Mutating a nanobody against a Streptantibioticus DUF4913 protein

The target is a DUF4913 domain-containing protein from Streptantibioticus, or possibly one domain of it: MEPAESVETVYPDLPTWVEEHLAKLVQRRLGGSLTWCTQWYRHAEAVSRLNAMWQEWEAAVAEATMSNWWLYHCDPHLNVLMSKDAGPFMACKPGDHRTLEPLPVAESDARLWLGSAFSNPAGD

The starting nanobody, numbered sequentially along its chain, is: EVQLVESGGGLVQAGESLRLSCAASGSLSIVLEWGWYRQPPGKQREGVAAIYLFGSTRYAESVKGRFAISKANAKNTVYLQMNSLRPEDTAVYYCKVIGLGRRYWGQGTQVTVSS

Modelled complex:
């Protein structure tokens, strides 16, 4: 019997892991200070954070480092995601997704990217 | 140490059914995935079915609707019910377990489906 490949994942993709593992693993009272969005996949920040959590979860399974996953990957990201006060889901209601405004930005001054502030200090 | 013991293989005619079992001996703490794989004659080993920690299942397209994976957690056992068997299902069937930091394979059981 050949050994299993080191790159084989338990779940095939992010939506599968969220729906079939994470959502069943995390059983917390919603309301008050905690919220969640059933359409999490419509929040760019949530997708990025949950994908990072999933990739680290797969590594933790392979390495038997699940406590590190909880402490350094799951808890920090969930604390942000589920915060009703400040998280990306704060404007969502059960079954009612709401998108928050992107960060406001102005077009950057191109001279800053070509000027000495971003040059190699030894060369200027 | 954990050993996986498959049973239930054999010779059957097309259209018949078989039920495979895979029992884990030894101490398993958490099983993230029970899987069935098969290696047809002259082909690479391929996935057949999987059942995950919280009960969701996956199937190869070639067996969908005909095969059913299930588990009995209290017995540390996974099953594969194989219905409407075809000659193309002829293979050595392997049980696989993914736990934390470890992967286990069974020795395999031969399933032969004659036309």
């Amino acid at each position: 019997m050949e050994p299993a490949e080191s790159v084989e994942t338990v779940y095939p993709d992010l939506p599968t892991w969220v729906e079939e593992h994470l959502a069943k693993l995390v059983q917390r009272r919603l309301g008050g200070s905690l919220t969640w969005c059933t359409q999490w996949y419509r929040h760019a920040e949530a997708v990025s954070r949950l994908n990072a959590m999933w990739q680290e979860w797969e590594a933790a399974v392979a390495e038997a480092t699940m406590s590190n996953w909880w402490l350094y990957h799951c808890d920090p990201h969930l604390n942000v995601l589920m915060s009703k006060d400040a998280g990306p889901f704060m404007a969502c209601k059960p079954g009612d997704h709401r998108t928050l405004e992107p960060l406001p930005v102005a077009e950057s001054d191109a001279r800053l990217w070509l000027g000495s502030a971003f040059s190699n200090p030894a060369g200027d | 140490e954990v050993q996986l013991v498959e049973s239930g293989g054999g010779l059957v005619q097309a259209g018949e059914s078989l039920r495979l079992s895979c029992a884990a001996s030894g101490s398993l703490s958490i099983v993230l995935e029970w899987g069935w794989y098969r290696q047809p004659p002259g082909k690479q080993r391929e996935g057949v079915a999987a059942i995950y920690l919280f009960g969701s299942t996956r199937y190869a397209e070639s067996v969908k609707g005909r095969f059913a994976i299930s588990k009995a957690n209290a017995k540390n056992t996974v099953y594969l019910q194989m219905n409407s068997l075809r000659p193309e299902d002829t293979a050595v069937y392997y049980c696989k377990v993914i736990g934390l930091g470890r992967r286990y394979w069974g020795q395999g059981t031969q399933v032969t489906v004659s036309s």

All structures and binding changes here are computed predictions, not measurements.

L32K+E33K, in the binder's CDR1, may make it bind more strongly than the starting design, which has no reliable pose. K32 rests against the target's helical W57 and V61. K33 forms a salt bridge with target E8, touches V10 and hydrogen-bonds to its backbone. Reversing the charge near E8 plausibly helps, though the two mutations share the credit. This variant becomes the current lead.

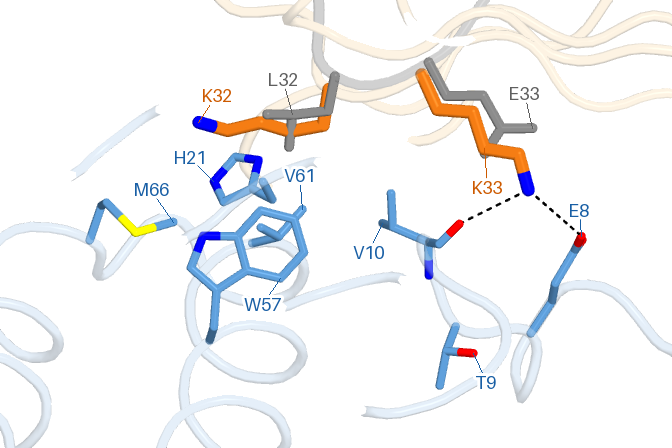
L32K+E33K near target E8, V10, W57 and V61, with old side chains gray, new ones orange and target residues blue. Here and below, any dashes link polar atoms that lie close in one sampled model; only those that persist from model to model count as bonds in the text.

R103W, in CDR3, likely makes a looser binder than the current lead. The arginine hydrogen-bonds to the backbone of target E8, whereas the tryptophan variant cannot be placed confidently. A flexible, positive side chain probably suits this acidic spot better than a bulky ring.

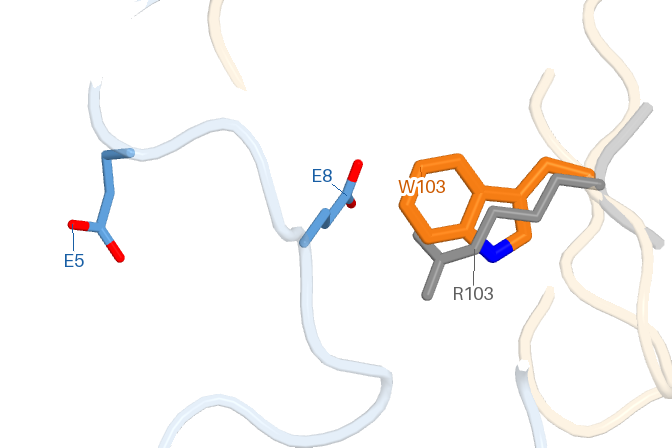
R103W beside target E5 and E8.

The binder bearing G101P, also in CDR3, is predicted to stick far worse than the current lead. G101 makes a backbone-to-backbone hydrogen bond with target V61, and with proline no dependable pose emerges. Proline lacks an amide hydrogen and restricts the backbone, either of which could spoil this close approach.

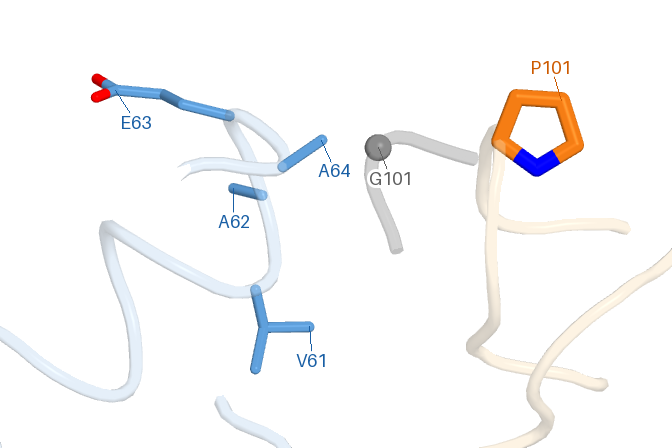
G101P with target V61 through A64.

Y52I+G101K, spanning CDR2 and CDR3, is a large predicted regression. In the current lead, Y52 lies against the target's V10 and Y11 while G101 bonds to its V61. The variant has no convincing pose, and losing the ring cannot be separated from adding a side chain at 101.

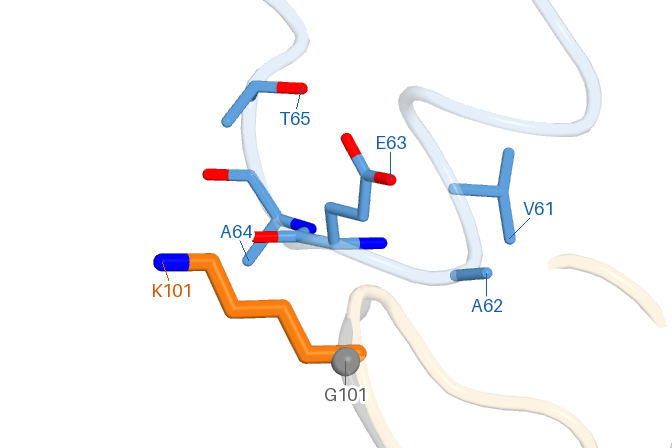
G101K near target V61 through T65, with the variant overlaid on the earlier design's pose.

R58K, in CDR2, produces about the same computed binding as the current lead. Arginine leans on target P12, while lysine only grazes the target's M1 and T16, and binder I98 loses contact with target V10. Keeping the positive charge may be enough here. The lead retains R58.

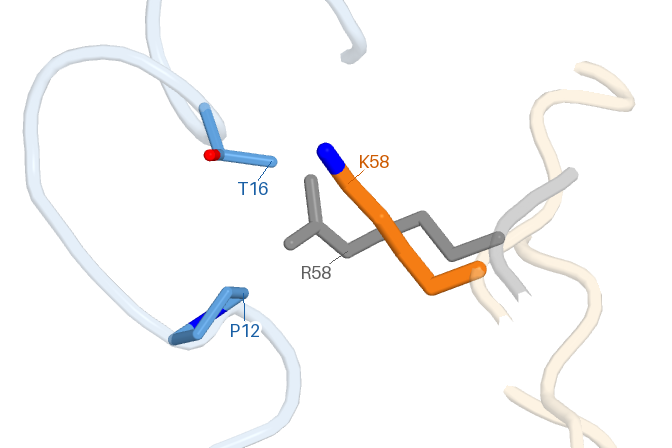
R58K near target P12 and T16.

L53E, in CDR2, is predicted to enhance affinity and joins the current lead. Leucine only brushes target H21, and glutamate just as lightly brushes the target's Y11 and H21. These contacts do not explain the gain, though a polar residue may suit a position at the rim of the interface.

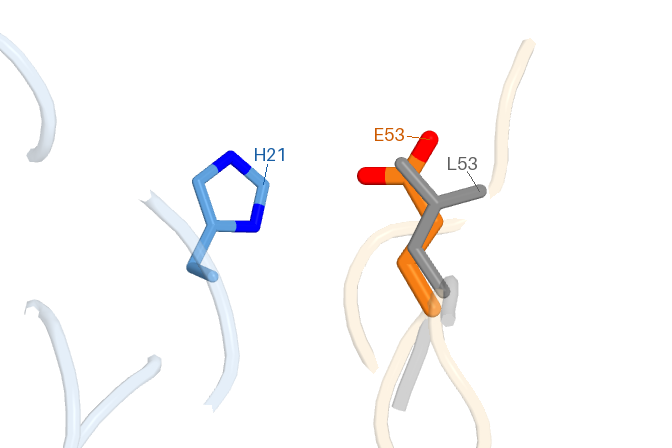
L53E beside target H21.

Y52F+L100F, in CDR2 and CDR3, may leave the binder much weaker than the current lead. F52 keeps the tyrosine's contacts with target V10 and Y11 but lacks its hydroxyl. Position 100 shifts from target V61 to A64 and M66, and binder R58 leaves target P12. Either mutation could be responsible.

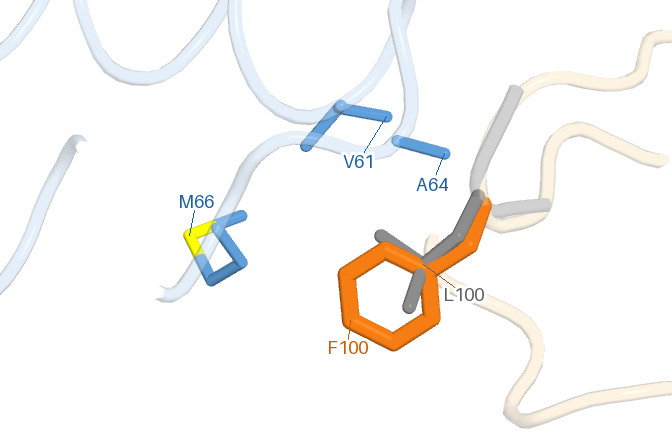
L100F with target V61, A64 and M66.

S56G, in CDR2, likely tightens binding and is carried forward. Serine sits against target E20, whereas glycine scarcely reaches the target's E20 and K24. Less contact can be better: removing the side chain may ease crowding against this helix or let the binder's loop bend more comfortably.

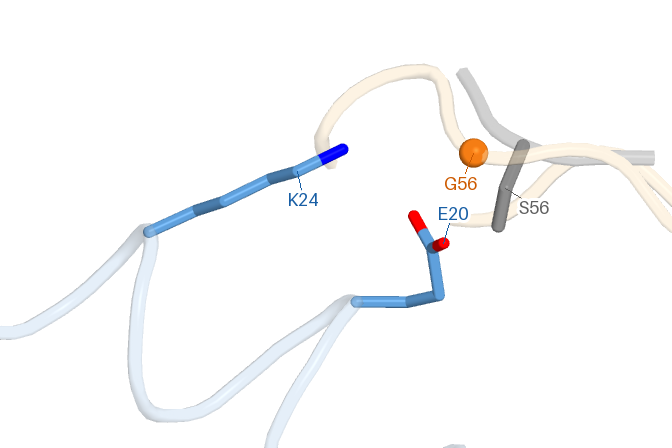
S56G near target E20 and K24.

The binder bearing L100W, in CDR3, is expected to hold the target less well than the current lead. Leucine now spans the target's V61, A64 and M66, but tryptophan reaches only A64 and M66. The earlier phenylalanine also misses V61, suggesting that rings fit this hydrophobic patch less well than leucine does.

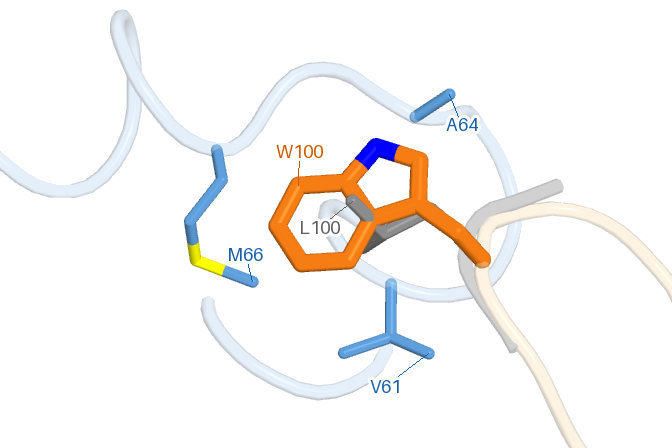
L100W with target V61, A64 and M66.

F54E+G56W, both in CDR2, is a large step back in predicted binding. F54 covers the target's helical H21, K24 and L25. Glutamate hydrogen-bonds to target Y11 and H21 but gives up K24 and L25, while W56 settles against target P12, T16 and E20. Binder Y52 gains a hydrogen bond to the target's V10 backbone, and binder L100 loses target M66. The new contacts apparently fail to repay the lost packing or added bulk, though neither mutation is isolated.

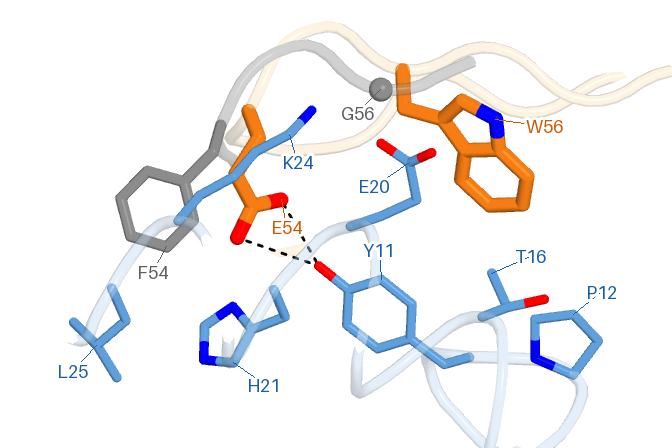
F54E+G56W among target Y11, P12, T16, E20, H21, K24 and L25.

F54M alone produces looser modelled binding than the current lead. Methionine touches the same target residues as phenylalanine, H21, K24 and L25. The difference may lie in shape, with a flat, rigid ring covering this surface better than a flexible chain.

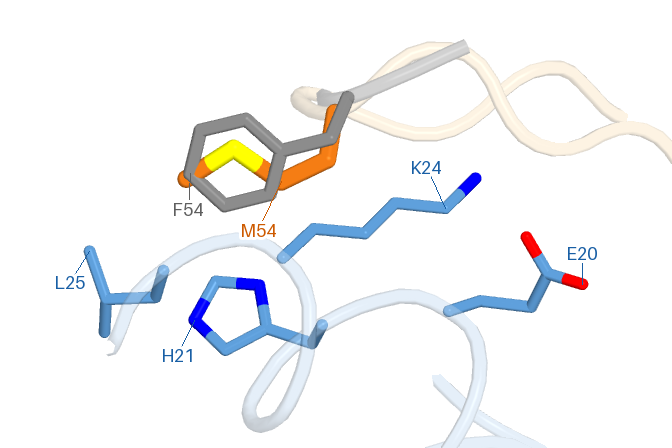
F54M with target E20, H21, K24 and L25.

G101T, in CDR3, is predicted to reduce affinity sharply. In place of glycine's backbone bond to target V61, there is again no trustworthy pose. Threonine keeps the amide hydrogen that proline lacks, so the likelier common explanation is that position 101 needs glycine's small size or backbone freedom.

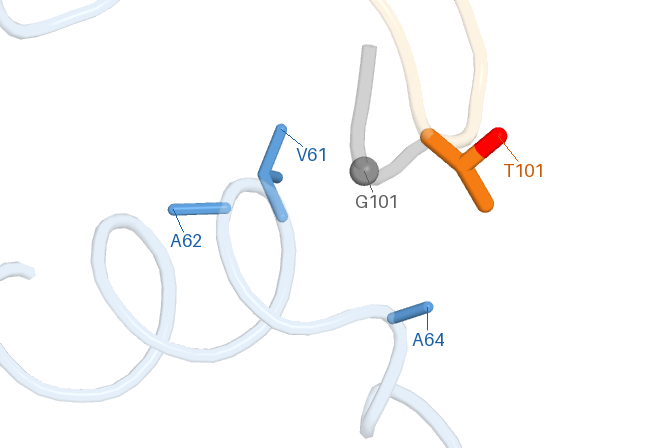
G101T near target V61, A62 and A64.

K32L+K33A, in CDR1, may render the binder far weaker than the current lead. L32 keeps target W57 and V61 but loses the lysine's contact with V10. A33 hardly touches target V10 and gives up the hydrogen bond to its backbone. Binder I98 and L100 also lose target V10 and M66, respectively, suggesting that the lysines help seat CDR3.

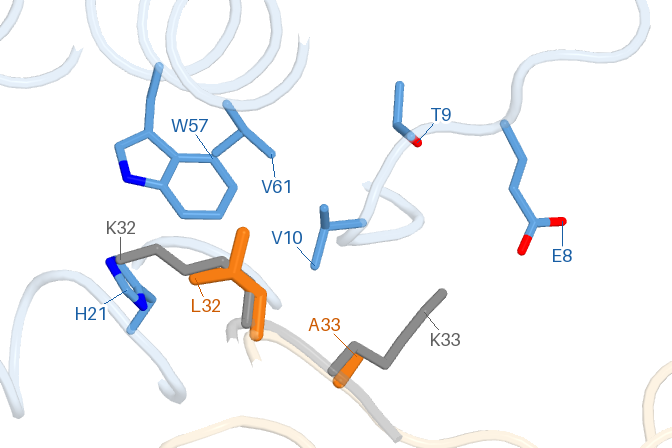
K32L+K33A near target E8, V10, W57 and V61.

F54R, in CDR2, likely makes a much looser binder. Phenylalanine's packing on target H21, K24 and L25 gives way to an uncertain pose. A positive charge beside target K24 may be unwelcome, and every replacement tried here suggests that the ring matters.

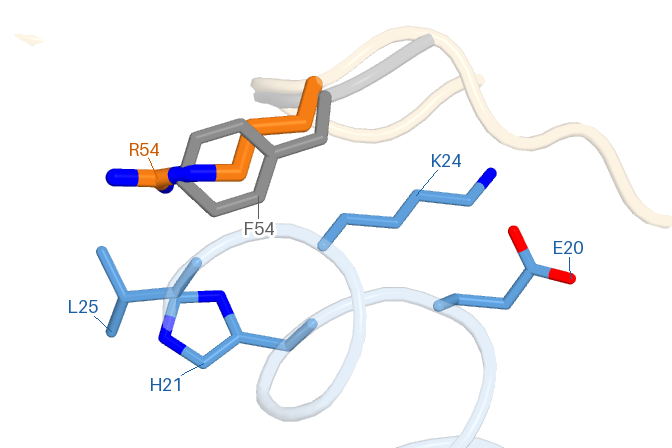
F54R with target E20, H21, K24 and L25.

The binder bearing K32Q, in CDR1, is predicted to stick far worse than the current lead. Glutamine keeps lysine's contacts with target V10, W57 and V61, although binder L100 loses target M66. The contacts alone hardly explain so large a drop. Lysine's charge may matter, perhaps through attraction to the ring of target W57.

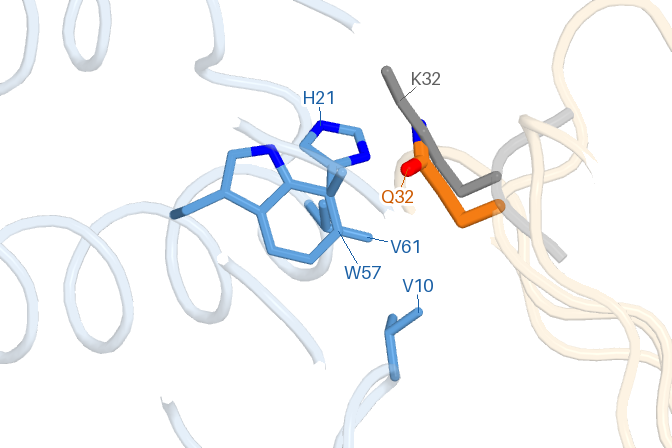
K32Q with target V10, H21, W57 and V61.

K32L alone is a predicted regression from the current lead. Leucine keeps target W57 and V61 but misses V10, and binder L100 again loses target M66. Its milder penalty than glutamine's suggests that lysine supplies both nonpolar packing and charge. The drop is also smaller than for K32L+K33A, implying that K33 makes its own contribution.

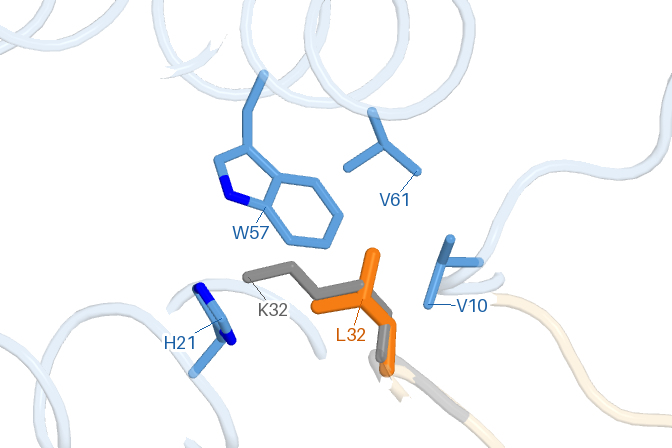
K32L with target V10, H21, W57 and V61.

The best design overall carries L32K+E33K+L53E+S56G and is predicted to bind far better than the start, with moderate confidence in its interface: EVQLVESGGGLVQAGESLRLSCAASGSLSIVKKWGWYRQPPGKQREGVAAIYEFGGTRYAESVKGRFAISKANAKNTVYLQMNSLRPEDTAVYYCKVIGLGRRYWGQGTQVTVSS

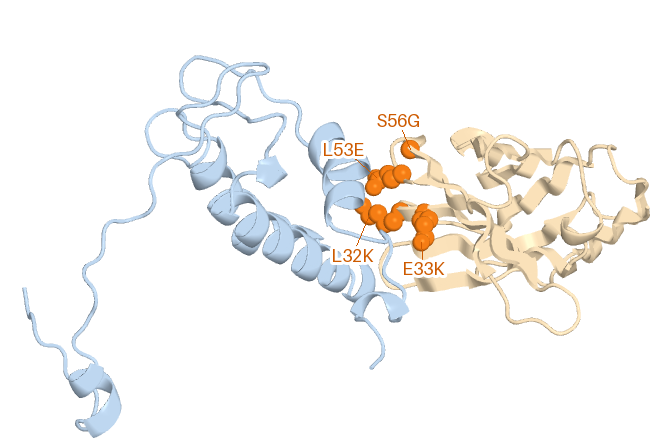
The final complex, with the target pale blue, the binder pale orange and side chains that differ from the start as orange spheres.

The predictions favor a binder that grips the target's E8 to Y11 loop and the helical surfaces nearby. At the loop, binder K33 bonds to the backbone of target V10, while Y52 and I98 pack against that valine. Target E8 takes a salt bridge from binder K96 and hydrogen bonds from R103 and framework Y37, although K96, I98 and Y37 are never varied.

Around target W57, V61 and M66, the predictions favor lysine at binder position 32, leucine at 100 and glycine at 101. Along the target's E20 to L25 stretch, they favor phenylalanine at binder position 54 and glycine at 56, with glutamate at the peripheral position 53. Binder R58 ends up salt-bridged to target E20, though lysine serves about equally in an earlier lead.

The changes to avoid, on these predictions, are removing either CDR1 lysine, replacing the ring at 54, putting a bulky aromatic at 100 or 103, and adding a side chain at 101.